A protein surface built from helices and an exposed strand poses a mixed chemical problem. Its charged side chains and backbone polar groups are already satisfied by water, so a binder must replace the hydrogen bonds it displaces while fitting closely over the nonpolar surface between them. The site considered here, on an SCP2 domain-containing protein from Myxococcota, was of this kind, and the binder was a nanobody. All structures and binding outcomes were computed, and none was measured.

Target sequence: MSELFWSEPYNERYVDALNRDDRFQKAAKKLDDAVVFRCFDTPEGKDVSVTYRIEKGAVSMERREGPSPSPAIREEPIEGAFARSSAPYDLWVKLDKGEVSVARAIASPDYRVEGSKLKIMRHMAVFQAMAAVGADTPKRYD

Starting nanobody sequence: QVQLVESGGGLVQAEGSLRLSCLVSGDSSAQRIYGWYRQAPGKQREFVARIWHRTKEQYADSVRGRFTISKDNSKKTLYLQMGSLQPEDTAVYYCRLILGRNYWGQGTQVTVSS

Co-folded model of the target and the binder:
Amino acid sequence: MSELFWSEPYNERYVDALNRDDRFQKAAKKLDDAVVFRCFDTPEGKDVSVTYRIEKGAVSMERREGPSPSPAIREEPIEGAFARSSAPYDLWVKLDKGEVSVARAIASPDYRVEGSKLKIMRHMAVFQAMAAVGADTPKRYD
Amino acid sequence: QVQLVESGGGLVQAEGSLRLSCLVSGDSSAQRIYGWYRQAPGKQREFVARIWHRTKEQYADSVRGRFTISKDNSKKTLYLQMGSLQPEDTAVYYCRLILGRNYWGQGTQVTVSS
């Protein structure tokens, strides 16, 4: 275990892993857009929002955080991204460990998906690759 | 503390050539994505060229065939070789490094005269 899941050092390592991963690069080859992931109530007492900008496979992040519960994070508008997924930390941990499938998480009231339903479905392989890379990226959960 | 410093800009006649350099300091030796972007007055910053680990390269259509991105890992320097320059290439050129988040240089002015 090295970096705390959803910490800034972890998120930096994760972006580097996406940029090196053949599954993600194949899935995201033609995508020029952004996705947002939000994590509420981290072990550090924070809410975190990360925008992943995808430029035909190249990924960079813009990371924001605030003390939980952070109105700045929870009420931020979804602009400039085609999808946003939000969940509490404990649910992200279950997803990362494979204890809950993405399909079951989407049915949960604690998991919130916003954005273009059509574009999300068209790019499901991107999200699947992002999840696979996440699972392969070393982290600790506390 | 990653720092990017561009150099090699200047005034050049149309159809001329320039080579831009970007010295990268503070970066570890891990595989990275490097790029060049440019911004003309009153316009948004636009993509010019990007180089990936293992020499994958991408170019904007407007520069394909005229510009070449490369890097020299021993000198920690990213290059943009610009040929067949036209007045439309006049802009401030920025070096970019993706290391989780974006890192940008301060830019170097390129001016192409008729």

Residues were numbered sequentially along each chain, without an antibody numbering scheme. In the starting model, binder Y37, R50 and R96 converged on target E55, binder I33 and W52 lay against target N19 and A58, and CDR3 ran alongside target S60 and M61. Each candidate carried one substitution and was compared with the current lead, initially the starting design.

The G100Q candidate, altered in CDR3, was built from the starting design and was predicted to be much the weaker binder. The glycine had formed a backbone-to-backbone hydrogen bond with target M61, whereas the variant could not be placed reliably on the target. Glycine permits close approach and unusual backbone angles, either of which glutamine may have obstructed.

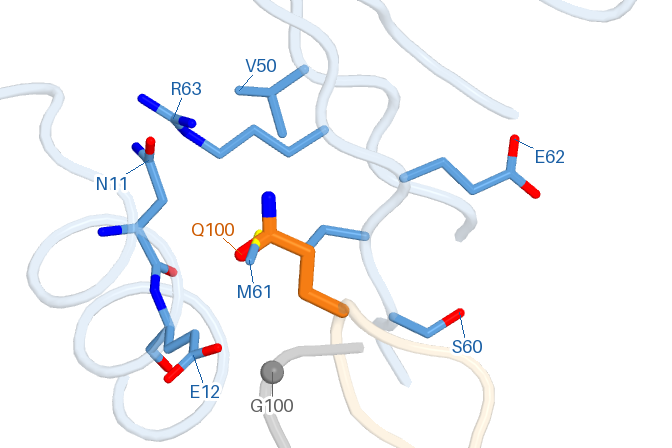
G100Q is overlaid on the earlier pose near target E12, S60 and M61, with the old side chain gray, the new one orange and target residues blue. In every panel, a dashed line is a polar contact in that particular model; a bond that most other predictions lack is treated as absent in the text.

With R32H in CDR1, binding was expected to decrease relative to the current lead. The arginine had made no persistent target contact, and the histidine variant had no dependable pose, so the contacts did not explain the result.

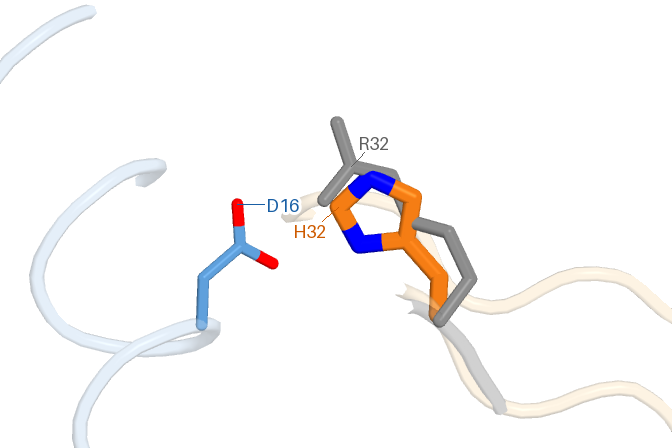
R32H is shown with target D16.

The substitution G100K loosened the modelled hold on the target considerably. A complex containing the backbone hydrogen bond to target M61 again gave way to an uncertain placement. Lysine might have seemed suited to the nearby target E8 and E12, but its resemblance in outcome to glutamine suggested that space or loop shape mattered more here than charge.

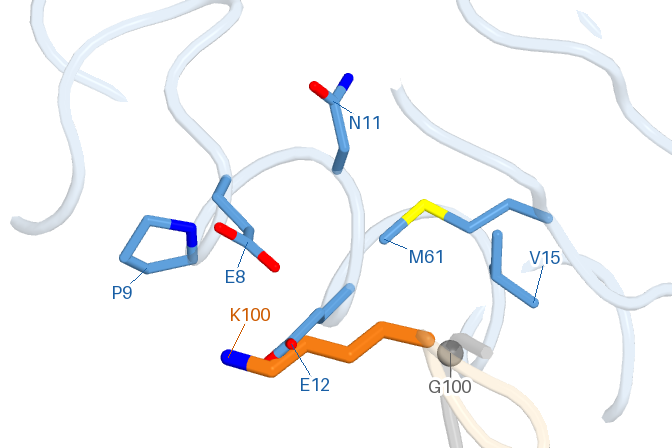
G100K is overlaid on the earlier pose near target E8, E12 and M61.

R101V, at the adjacent CDR3 position, was expected to weaken binding greatly. The arginine had formed a salt bridge with target E8, and no trustworthy pose emerged for the variant. Valine has neither the reach nor the charge to make that pairing, which probably contributed to the loss.

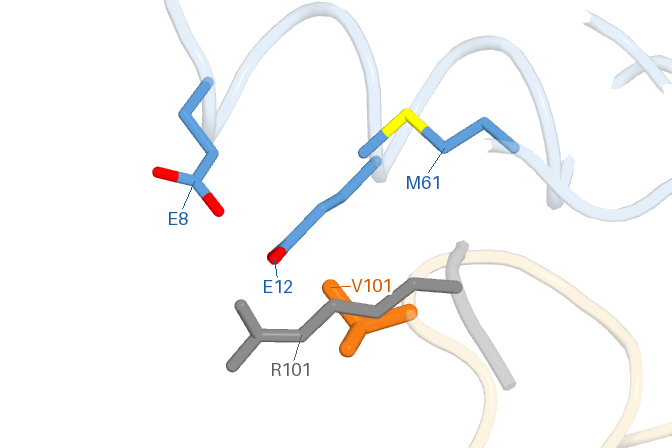
R101V is overlaid on the earlier pose near target E8, E12 and M61.

I98L in CDR3 rendered the nanobody, by prediction, far less potent at binding the target. The isoleucine had rested against target S60, while the position of the leucine variant remained unresolved. Because the two residues are isomers, the result pointed to side-chain shape rather than size or hydrophobicity.

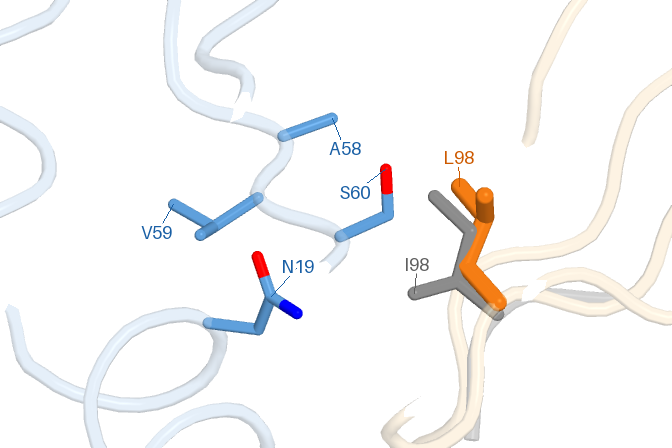
I98L is overlaid on the earlier pose near target A58, V59 and S60.

The R50L candidate, altered in CDR2, was computed to be a much weaker binder than the current lead. The arginine had engaged target E55 through both a salt bridge and a hydrogen bond to its backbone, while lying against target A58. Leucine could supply neither polar interaction, a likely reason that the variant lacked a well-defined pose.

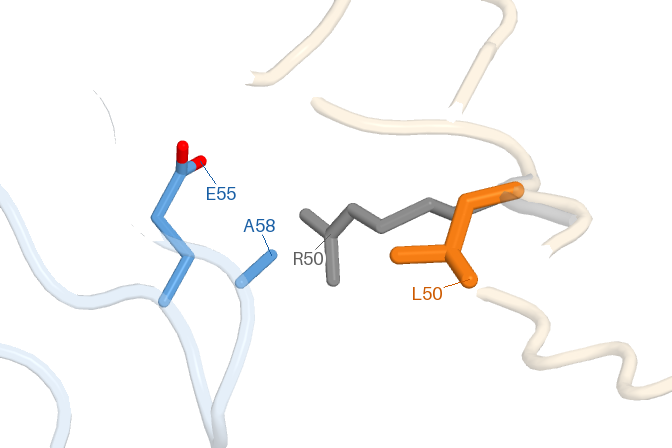
R50L is overlaid on the earlier pose near target E55 and A58.

Once I33S was introduced in CDR1, binding was expected to fall sharply. The isoleucine had covered target N19 and A58, and the serine variant could not be positioned with confidence. A small polar side chain presumably left that patch poorly filled.

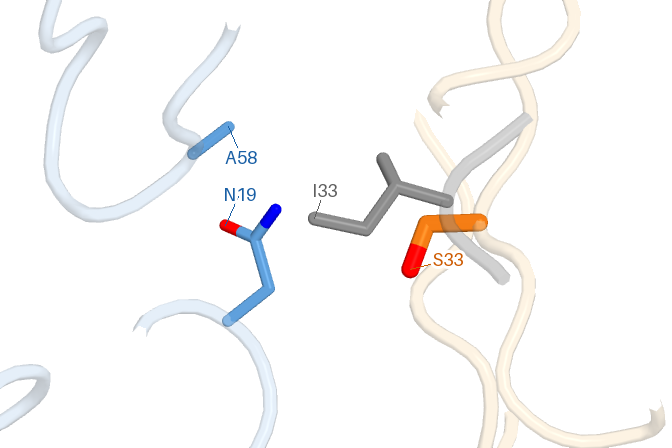
I33S is overlaid on the earlier pose near target N19 and A58.

The substitution H53D in CDR2 tightened the predicted hold on the target, and this candidate became the current lead. The histidine had leaned on target R20, whereas the aspartate kept no consistent target contact. A negative charge near that arginine may have been favorable at a distance, but no salt bridge was seen and the direct contacts did not account for the gain.

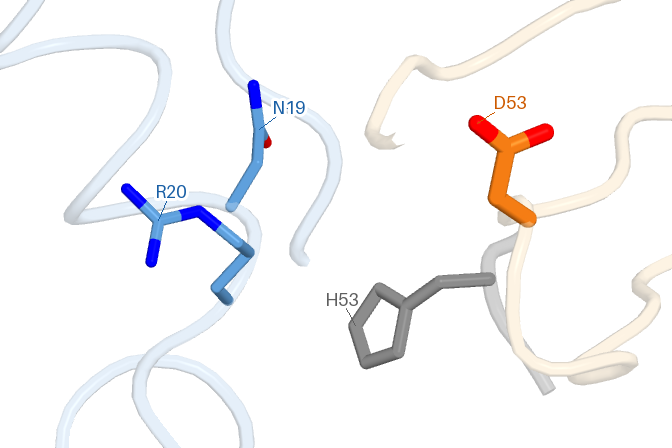
H53D is shown with target N19 and R20.

L99R in CDR3 was expected to improve binding greatly, and it was carried forward with H53D. The leucine had made no lasting contact, while the arginine grazed target E12 and D16. Elsewhere, binder R96 lost its hydrogen bond to target S60. So large a gain from such light contact suggested electrostatic attraction to the acidic face of the helix, which does not require close packing.

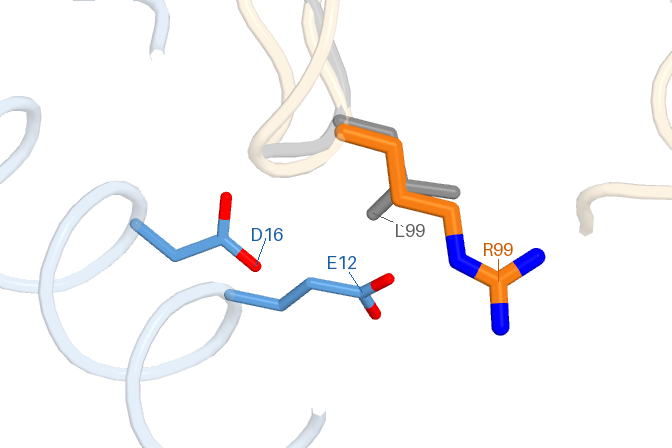
L99R is shown with target E12 and D16.

W52I in CDR2 left the nanobody far less potent in predicted binding. The tryptophan had donated a hydrogen bond to the backbone of target N19 and packed against target Q25 and A58, but isoleucine maintained no contact. Binder Q31 also parted from target R20, binder R50 lost its salt bridge to target E55, and binder K56 lost its hydrogen bond to target Q25. The indole, which combines a broad face with a polar NH, apparently helped to seat the surrounding residues.

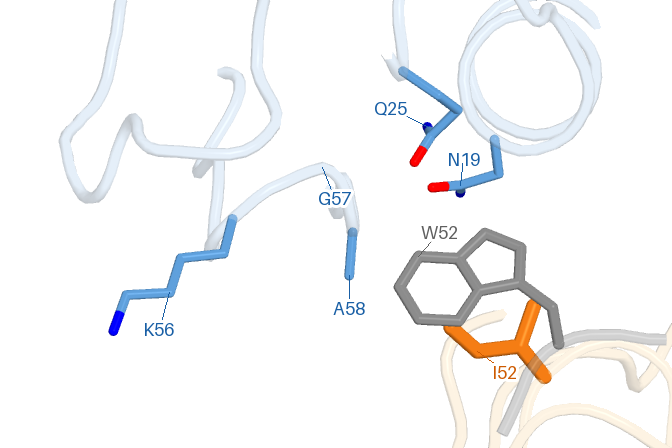
W52I is shown with target N19, Q25 and A58.

The N102T candidate, altered in CDR3, was predicted to be the stronger binder and became the current lead, retaining H53D and L99R. The asparagine had hydrogen-bonded to target S60, which the threonine only brushed, but binder R96 regained its own hydrogen bond to that serine. The shorter side chain may have made room for the arginine as a more favorable partner.

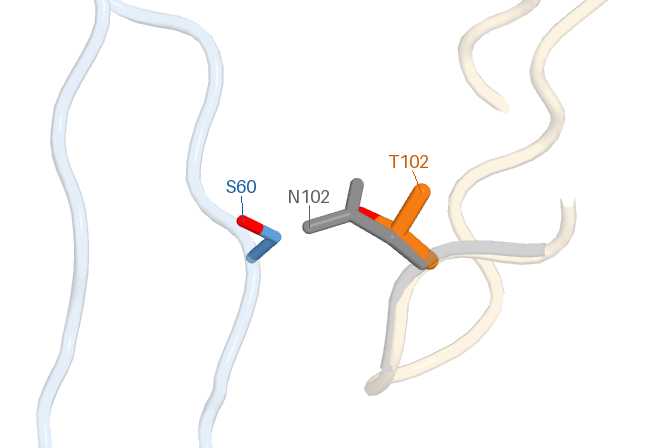
N102T is shown with target S60.

With R99I, binding was expected to drop steeply relative to this lead. The arginine by then lay against target E12, whereas isoleucine found no regular partner. A salt bridge between binder R32 and target D16 disappeared, as did the packing of binder W52 on target Q25 and of binder I98 on target V59. A nonpolar residue appeared poorly matched to this acidic part of the helix.

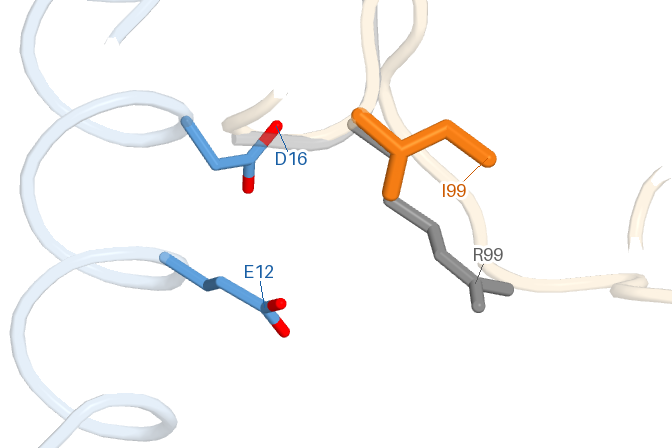
R99I is shown with target E12 and D16.

The substitution R99L, which restored the starting residue, made the computed hold much looser. In place of the arginine's packing on target E12, leucine only skimmed target D16. Binder G100 exchanged its backbone hydrogen bond with target M61 for one to target D16, and binder R101 gained a salt bridge to target E12. Meanwhile, binder R32 lost its salt bridge to target D16 and binder I98 left target S60. These changes implied that CDR3 had shifted from the strand toward the helix, where the new contacts did not compensate.

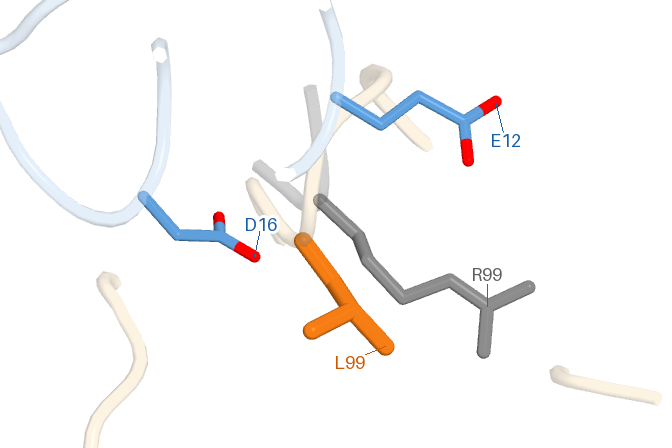
R99L is shown with target E12 and D16.

G100V was expected to weaken binding severely. Valine preserved the backbone hydrogen bond to target M61 and added packing against target E12 and M61. However, target D16 lost its salt bridge to binder R32, and target E55 lost both its hydrogen bond to binder Y37 and its salt bridge to binder R50. Accommodating the branched side chain seemed to displace polar contacts across the interface.

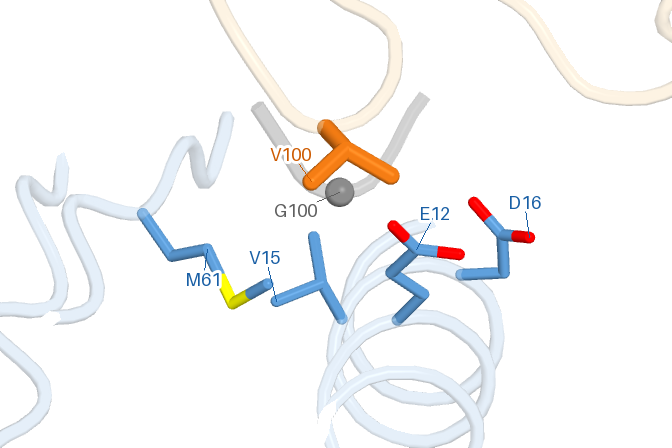
G100V is shown with target E12, V15, D16 and M61.

I98L, now tested on the lead containing D53, R99 and T102, again gave a far less potent binder in the model. Isoleucine had packed against target V59 and S60, but leucine reached only S60. Binder R101 left target M61 and formed a salt bridge with target E12, while the backbone of binder G100 gained a hydrogen bond to target D16. The same outcome in both backgrounds supported the inference that isoleucine's branching near the backbone suited this strand.

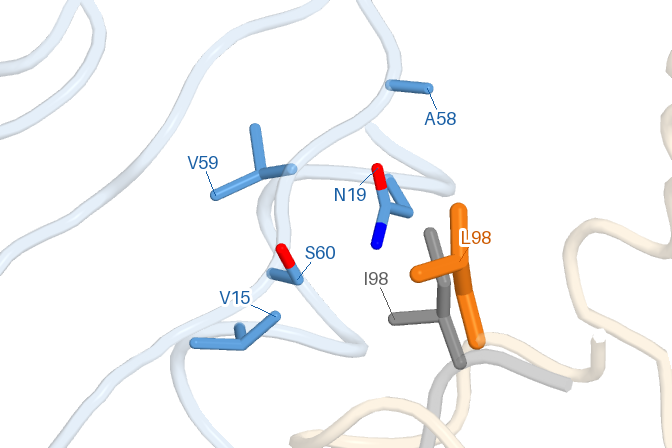
I98L is shown with target A58, V59 and S60.

The Q58N candidate, altered in CDR2, was predicted to be the weaker binder. The glutamine had hydrogen-bonded to the backbone of target K56, whereas asparagine held no stable contact, and binder W52 also lost its packing on target Q25. The amide was retained, but on a chain shorter by one methylene it probably could not reach the target loop.

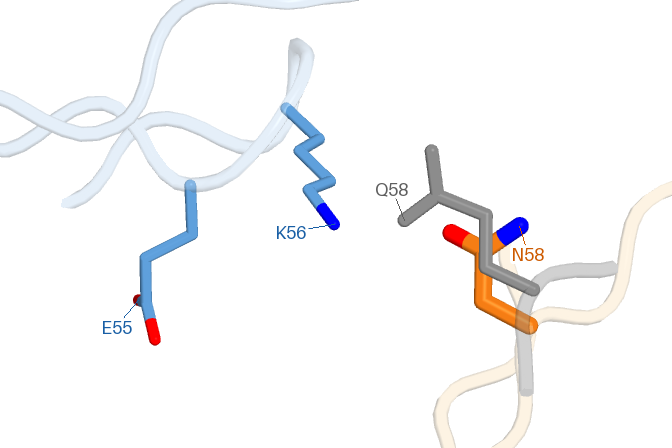
Q58N is shown with target E55 and K56.

Once G100A was introduced, binding was expected to decrease relative to the current lead. Alanine kept the backbone hydrogen bond to target M61 and settled against target E12, V15 and M61. Around it, binder R99 replaced binder R32 as the salt-bridge partner of target D16, the packing of binder R50 moved from target A58 to E55, and that of binder I98 moved from target V59 to A58. Even a methyl group thus appeared to disturb the fit, though at less cost than the larger side chains.

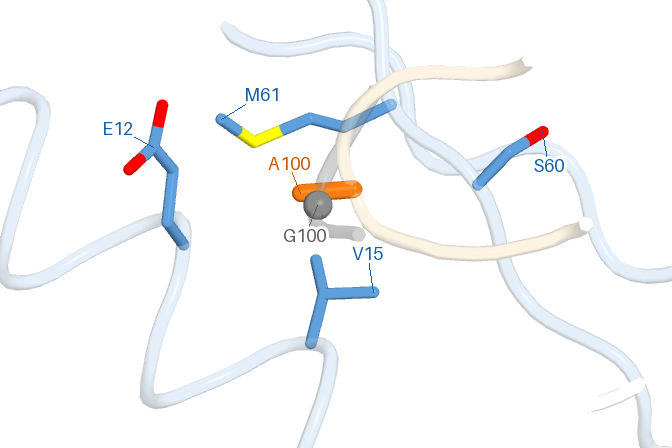
G100A is shown with target E12, V15, S60 and M61.

The best design overall combined H53D, L99R and N102T. It was predicted to bind far better than the starting nanobody, and its interface was modelled with confidence.

Final nanobody sequence: QVQLVESGGGLVQAEGSLRLSCLVSGDSSAQRIYGWYRQAPGKQREFVARIWDRTKEQYADSVRGRFTISKDNSKKTLYLQMGSLQPEDTAVYYCRLIRGRTYWGQGTQVTVSS

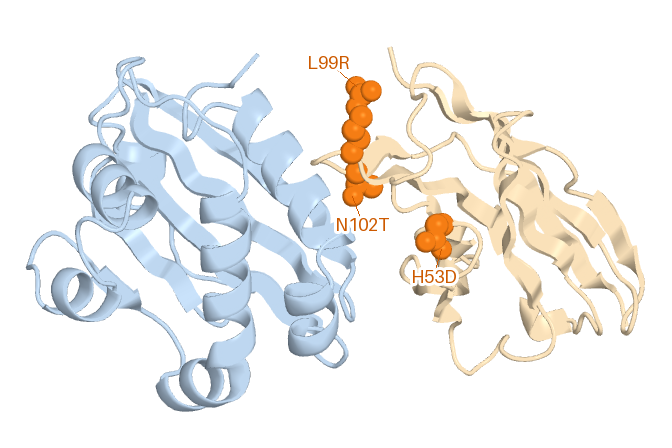
The final complex is shown with the target in pale blue, the binder in pale orange and the side chains that differ from the start as orange spheres.

Taken together, the predictions favored a binder that followed the target strand closely and presented positive charge to the acidic helix. Along the strand, this meant isoleucine at binder position 98 against target V59 and S60, and glycine at 100 for backbone pairing with target M61. Threonine was preferred to asparagine at 102, with binder R96 bonding to target S60. Toward the helix, arginines were favored at binder positions 32, 99 and 101, facing target D16, E12 and E8 respectively, while aspartate was preferred to histidine at 53, near target R20.

The rest of the modelled interface rested on binder R50, joined by Y37 and R96, around target E55, on the bulk of binder I33 and W52 over target N19 and A58, and on a glutamine at binder position 58 long enough to reach the backbone of target K56. The predictions disfavored nonpolar replacements for the arginines at 50, 99 and 101, smaller residues at 33, 52 and 58, leucine at 98, and every side chain tried at 100, even those that added local contacts.